# Nanobody variants against a Cohaesibacter helix-turn-helix protein

A cysteine in a loop just past the end of a helix marks the site studied here on a helix-turn-helix protein from Cohaesibacter. All structures were predicted, and every effect on binding was inferred from those models rather than measured.

Target sequence: MCDSGHPLQVFMDLKKWKQIEAADALGCAASTISRILKDDRWPPAEMINAVEHLSCGAITFQSFQAYFRNQEAGDAA

Starting nanobody (VHH): EVQLVESGGGVVQPGGSLRLSCVASRIISIRDPMAWYRQTPGNQRDWLATIFEGGLTLYADSVKGRFTVSRDNAKNTVYLQMNSLRPEDTALYYCRDSDPDYWGQGTLVTVSS

A model of the two together, with the target as the first chain:
Amino acid sequence: MCDSGHPLQVFMDLKKWKQIEAADALGCAASTISRILKDDRWPPAEMINAVEHLSCGAITFQSFQAYFRNQEAGDAA
Amino acid sequence: EVQLVESGGGVVQPGGSLRLSCVASRIISIRDPMAWYRQTPGNQRDWLATIFEGGLTLYADSVKGRFTVSRDNAKNTVYLQMNSLRPEDTALYYCRDSDPDYWGQGTLVTVSS
Repeated sequence: MCDSGHPLQVFMDLKKWKQIEAADALGCAASTISRILKDDRWPPAEMINAVEHLSCGAITFQSFQAYFRNQEAGDAA
Repeated sequence: EVQLVESGGGVVQPGGSLRLSCVASRIISIRDPMAWYRQTPGNQRDWLATIFEGGLTLYADSVKGRFTVSRDNAKNTVYLQMNSLRPEDTALYYCRDSDPDYWGQGTLVTVSS
């Protein structure tokens, strides 16, 4: 099964990271991770770049584009 | 210092199969994750698949269902099983380490009748 949630959460699940471990690796506060996920937001560009690097290309800017495009389509319907 | 060595490439007919190997130099553990890319002359390297330490995998749409990545942590090795090969799969195949972002020399796969 392909992961279908917020790509940041997908990345954390793939790494088996809790929010605090992800925050440490991404150079931010755990509350930043929590807000991005709870508010279903785009992460900052630098965070997206870090996720792309740390996932060896598995999760990219295009992953976030696809996710949010689907959210917009769902909202419009 | 991490050294990545790919092997297993060769010439195969369309519809055939190959298994590539990527051996990383000895470290406490294989990096998490590891990935496979491929490159044709004059083009950028294309991402194919990534495998995480827990065994979870992601694939590019172009290879999903045909390629399978796996890892053997005890041997410090990542594998790419390629099935149902097509002429467009002809490329130099690389494995990748995200930290410190090392690439191997590549192993050539040619799919031709």

Numbering is sequential along each chain, not by an antibody scheme. Target residues are labeled as such, and all others belong to the binder. Each variant was made from and compared with the baseline, the best design up to that point.

Initially, Pro33, Ala35, Tyr37, Thr50 and Ser98 surrounded target Cys56, and framework Trp47 lay against target Gly57 and Ala58. CDR2 covered target Leu14, while Asp32 paired with target Lys15.

## 1. Phe52 to Asp and Leu56 to Tyr

This CDR2 variant was strongly disfavored by the calculation. Phe52 had rested on target Leu14, Lys15 and Ser55, and Leu56 on target Leu14, but the variant could not be placed reliably. Exchanging an aromatic ring for a carboxylate probably removed useful nonpolar cover, although the bulkier tyrosine may also have contributed.

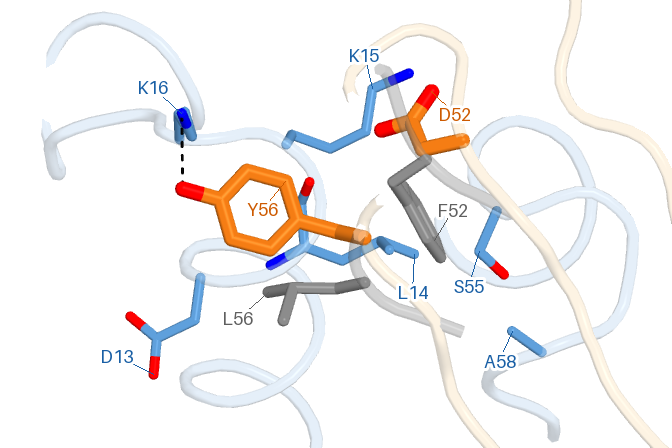
Phe52 to Asp and Leu56 to Tyr near target Leu14, Lys15 and Ser55, with old side chains gray, new ones orange and target residues blue. Throughout, dashed lines are the polar contacts of just the one model drawn; the discussion ignores those that don't recur across predictions.

## 2. Asp32 to Ser and Thr50 to Phe

These edits were predicted to impair binding severely. Asp32 in CDR1 had formed a salt bridge and a backbone hydrogen bond with target Lys15. Thr50 in CDR2 had hydrogen-bonded to the backbone of target Cys56. Serine lacks the charge and phenylalanine the hydroxyl, so either could explain the uncertain pose.

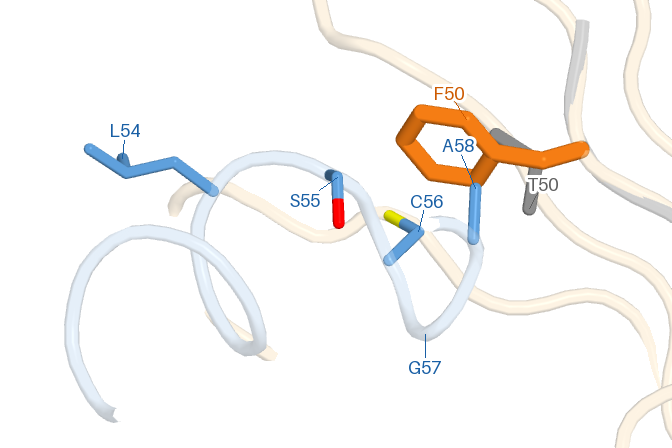
Thr50 to Phe, overlaid on the baseline pose beside target Ser55, Cys56 and Ala58.

## 3. Pro33 to Ile and Phe52 to Leu

The variant was a much poorer predicted binder, with no dependable pose. Pro33 in CDR1 had fitted against target Leu54, Ser55 and Cys56, and Phe52 in CDR2 had also reached target Ser55. Both replacements were hydrophobic, suggesting that proline's rigidity or phenylalanine's flat ring mattered beyond nonpolar character.

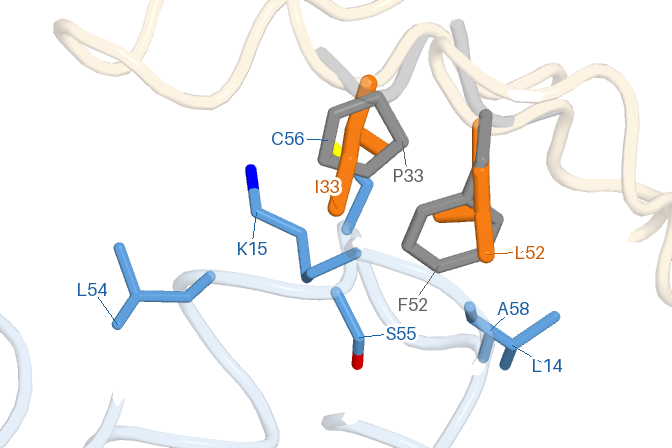
Pro33 to Ile and Phe52 to Leu, overlaid on the baseline pose near target Leu14, Ser55 and Cys56.

## 4. Leu58 to Trp

The calculation disfavored this CDR2 edit. Leu58 had lain against target Leu14 and Ala58, whereas the tryptophan variant had no well-defined placement. The indole may have been too large for that space.

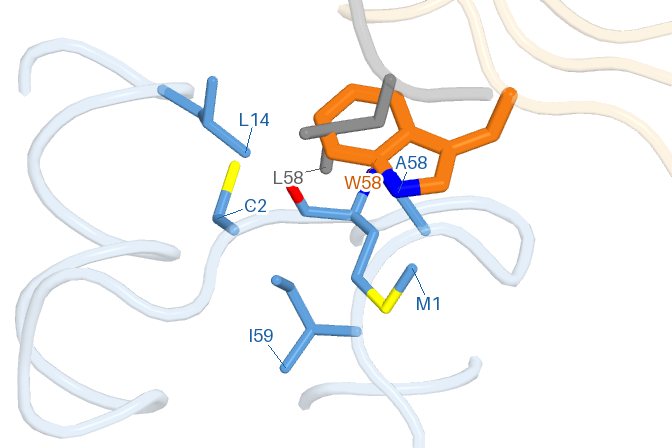
Leu58 to Trp near target Leu14 and Ala58.

## 5. Leu56 to Thr and Leu58 to Val

Together, these CDR2 edits were predicted to be beneficial and entered the baseline. Thr56 only grazed target Leu14, on which the leucine had packed, while Val58 kept target Leu14 but gave up target Ala58. Pro33 also lost its packing on target Leu54, and Tyr37 its hydrogen bond to the target Cys56 backbone. Smaller, beta-branched side chains may have seated more easily, but the contacts alone did not explain the gain.

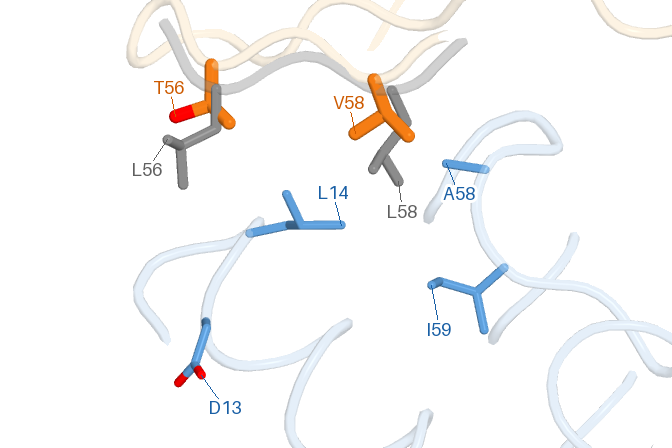
Leu56 to Thr and Leu58 to Val near target Leu14 and Ala58.

## 6. Asp99 to Arg

This CDR3 edit was predicted to improve binding and was carried forward. Asp99 had only brushed target His53, and arginine found no stable partner. Elsewhere, Glu53 gained a salt bridge to target Lys15, while Pro33 loosened from target Cys56. The benefit was probably indirect, perhaps arising from a shifted pose or from removing a negative charge in the vicinity of target Glu52.

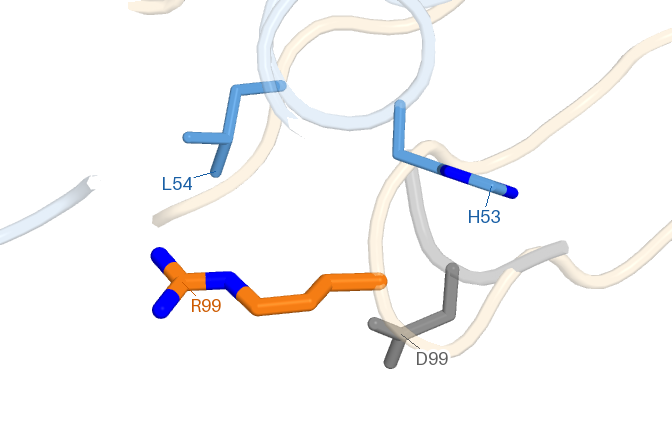
Asp99 to Arg near target His53 and Leu54.

## 7. Ala35 to Phe

This CDR1 edit was predicted to be highly deleterious. The methyl group of Ala35 had sat directly against target Cys56, and with phenylalanine no reliable complex emerged. A ring probably filled the space that the cysteine needed.

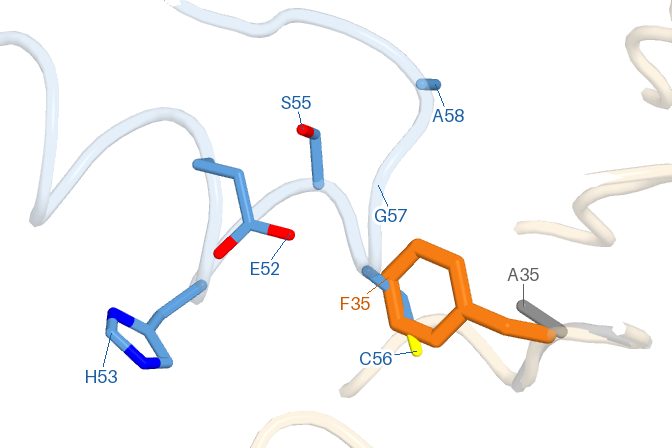
Ala35 to Phe, overlaid on the baseline pose beside target Cys56 and Gly57.

## 8. Arg96 to Tyr and Asp97 to Pro

The calculation strongly disfavored this CDR3 pair. Arg96 had formed a salt bridge with target Glu52 and packed against target Cys56. Tyrosine lost the bridge and, like both residues tried at position 97, only skimmed the cysteine. Ser98 also lost its packing there. A restored Tyr37 hydrogen bond and a new contact between Val58 and target Met1 did not compensate. The missing charge was a plausible cause, though proline may also have distorted the loop.

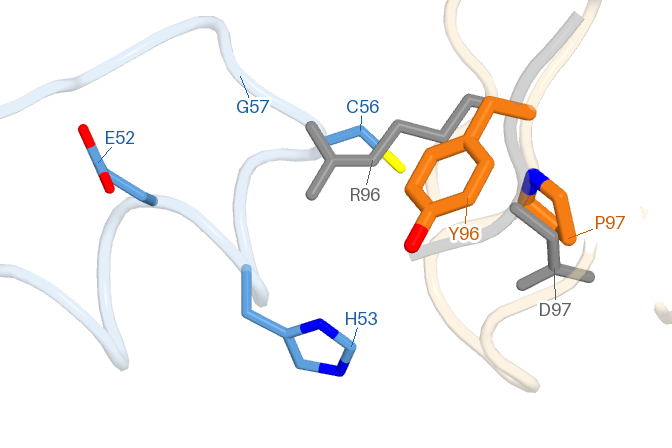
Arg96 to Tyr and Asp97 to Pro near target Glu52 and Cys56.

## 9. Arg96 to Gly and Ser98 to Val

Predicted binding was greatly impaired by these CDR3 edits, and the pose became uncertain. Both original residues had lain against target Cys56. Glycine removed the side chain that reached target Glu52, while valine put a branched, nonpolar group in place of a small polar one. Their effects could not be separated.

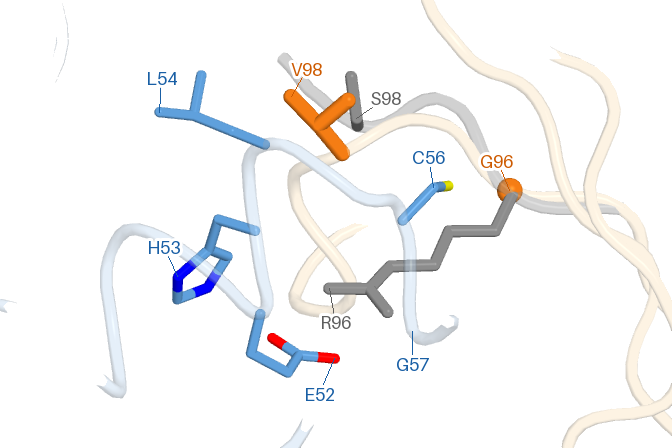
Arg96 to Gly and Ser98 to Val, overlaid on the baseline pose near target Glu52, His53 and Cys56.

## 10. Arg96 to Leu and Asp101 to Ala

This CDR3 variant was a poorer predicted binder. Leu96 could not pair with target Glu52 and made only marginal contact with target Cys56. Ala101 lost the packing that aspartate had made on target His53. Hydrophobic side chains apparently did not make up for the charged ones along this polar stretch of helix.

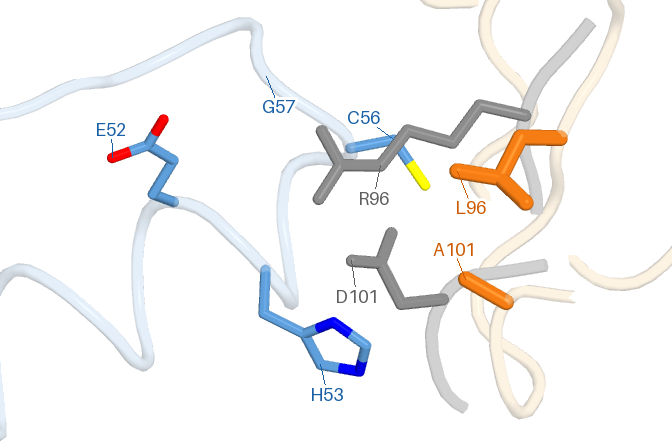
Arg96 to Leu and Asp101 to Ala near target Glu52, His53 and Cys56.

## 11. Glu53 to Arg

This charge reversal in CDR2 was predicted to be strongly deleterious. Glu53 had packed against target Lys15 and formed a salt bridge with it, whereas arginine made no lasting contact. Asp32 took over the lysine, but Arg96 lost its bridge to target Glu52. The glutamate thus seemed to support a pose in which both target charges were paired.

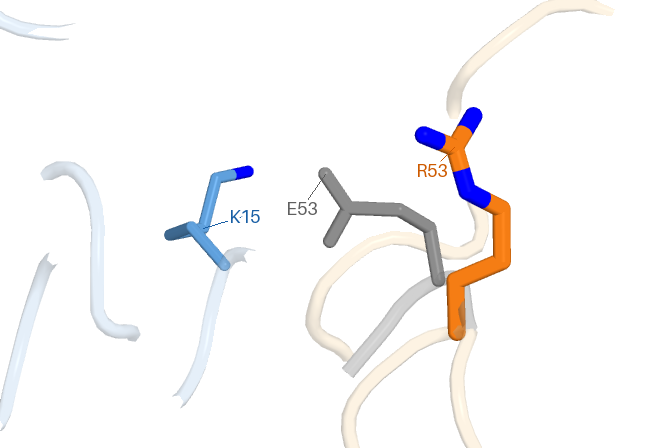
Glu53 to Arg near target Lys15.

## 12. Pro33 to Leu and Thr50 to Gln

These edits gave a far poorer predicted binder that could not be positioned with confidence. Pro33 in CDR1 had been in only light contact with target Lys15, Leu54 and Cys56, while Thr50 in CDR2 had bonded to the target Cys56 backbone. Glutamine can also donate hydrogen bonds, but its length, or leucine's bulk, may have crowded the cysteine.

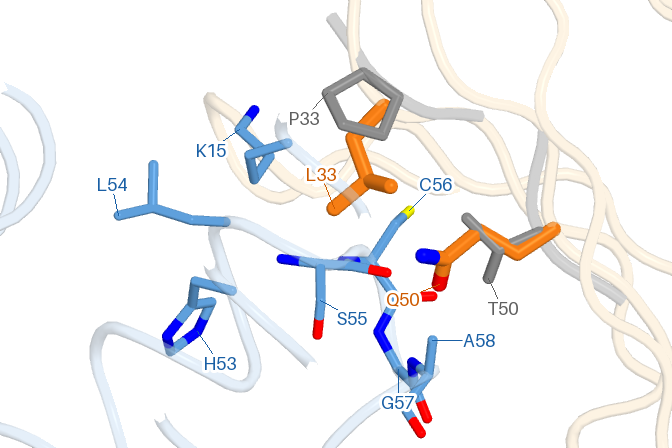
Pro33 to Leu and Thr50 to Gln, overlaid on the baseline pose near target Leu54, Ser55 and Cys56.

## 13. Glu53 to Gln

The calculation heavily disfavored this CDR2 edit. Glutamine kept no steady hold on target Lys15, and the bridge between Arg96 and target Glu52 again disappeared. Because glutamine nearly matches glutamate in shape, the negative charge was probably what this position required.

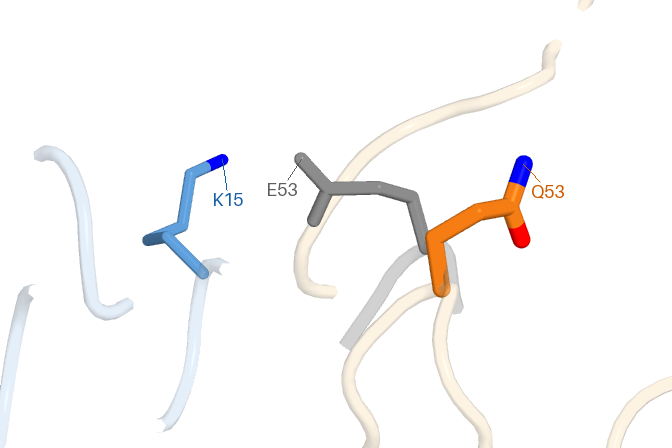
Glu53 to Gln near target Lys15.

## 14. Arg96 to Val and Asp101 to Asn

This CDR3 pair was predicted to impair binding substantially. Val96 lost the bridge to target Glu52 and scarcely reached target Cys56, from which Ser98 also withdrew. Asn101 did not retain the contact with target His53. Every variant lacking Arg96 had fared worse, which pointed to its long, positive side chain, although each carried a second edit.

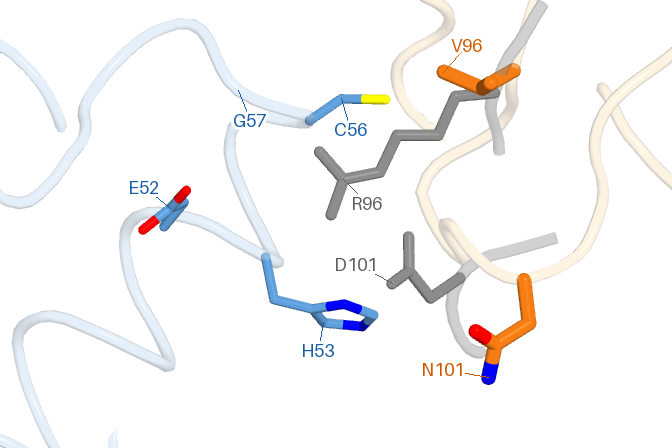
Arg96 to Val and Asp101 to Asn near target Glu52, His53 and Cys56.

## 15. Gly54 to Asn and Arg99 to His

The calculation favored this variant, which became the baseline. Gly54 in CDR2 had made only a glancing contact with target Lys16, whereas asparagine hydrogen-bonded to the backbone of target Leu14 and Lys15. His99 in CDR3, like arginine, had no consistent partner. Thr56 now packed on target Leu14, and Ser98 gained packing and a hydrogen bond to the backbone of target His53, while Phe52 lost contact with target Ala58. An amide suits the exposed backbone at a helix end and plausibly helped, but it was not tested alone.

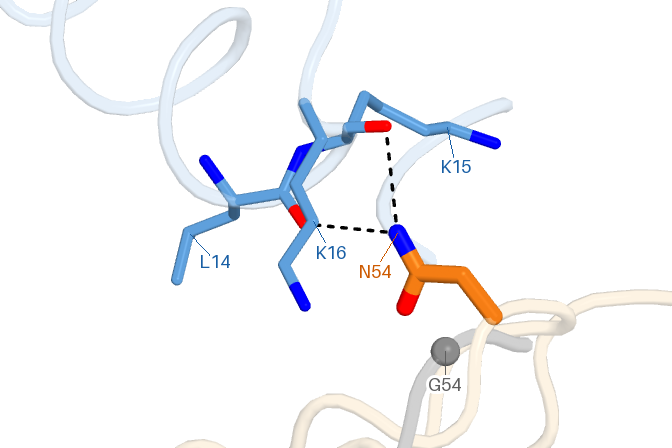
Gly54 to Asn near target Leu14, Lys15 and Lys16.

## 16. Arg31 to Asp and Val58 to Leu

These edits were predicted to be deleterious. Neither residue at CDR1 position 31 engaged the target steadily. In CDR2, Val58 had packed on target Leu14, whereas leucine touched target Leu14 and Ala58 only lightly. This agreed with a preference for a small side chain at position 58, although the charge reversal may have contributed.

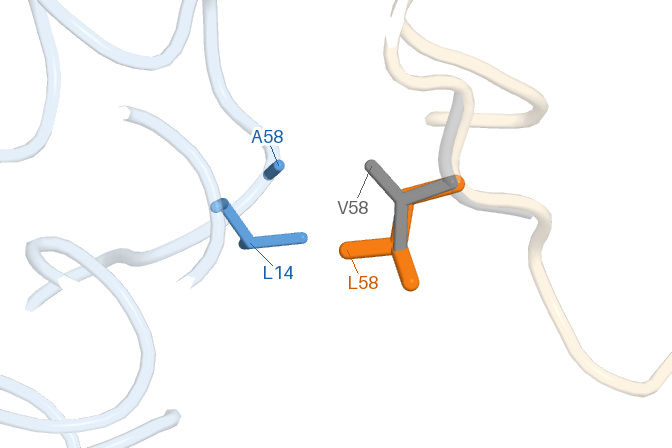
Val58 to Leu near target Leu14 and Ala58.

## The final design and what the target prefers

Variant 15 was the best design, a far better predicted binder than the start, with a confidently modelled interface. It differed by Gly54 to Asn, Leu56 to Thr, Leu58 to Val and Asp99 to His.

Final sequence: EVQLVESGGGVVQPGGSLRLSCVASRIISIRDPMAWYRQTPGNQRDWLATIFENGTTVYADSVKGRFTVSRDNAKNTVYLQMNSLRPEDTALYYCRDSHPDYWGQGTLVTVSS

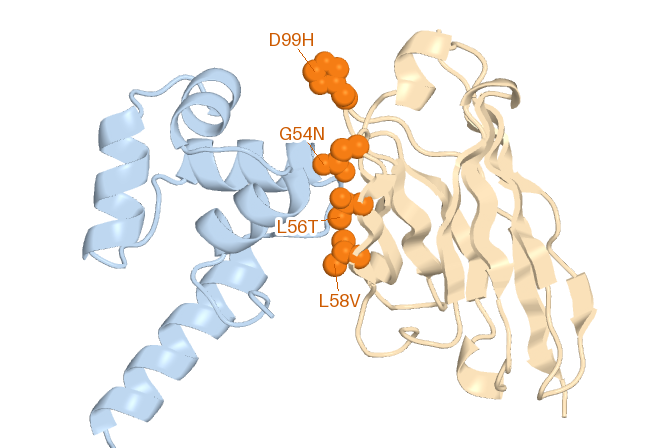
The final complex, with the target pale blue, the binder pale orange and side chains that differ from the start as orange spheres.

The predictions favored a close fit around target Cys56, supplied by compact Pro33, Ala35 and Ser98, with Thr50 bonding to the target backbone and Trp47 covering target Gly57 and Ala58. Two salt bridges flanked this center: a negative side chain at position 53 for target Lys15 and, on less direct evidence, arginine at position 96 for target Glu52.

Around target Leu14, the favored combination was aromatic Phe52, small branched residues at positions 56 and 58, and an amide at position 54 that reached the target backbone. Position 99 did better as arginine than as aspartate, and histidine was accommodated there, neither with a steady contact. The predictions argued against added bulk near target Cys56 or at position 58, against losing the Phe52 ring, and against removing the binder's charge from either salt bridge.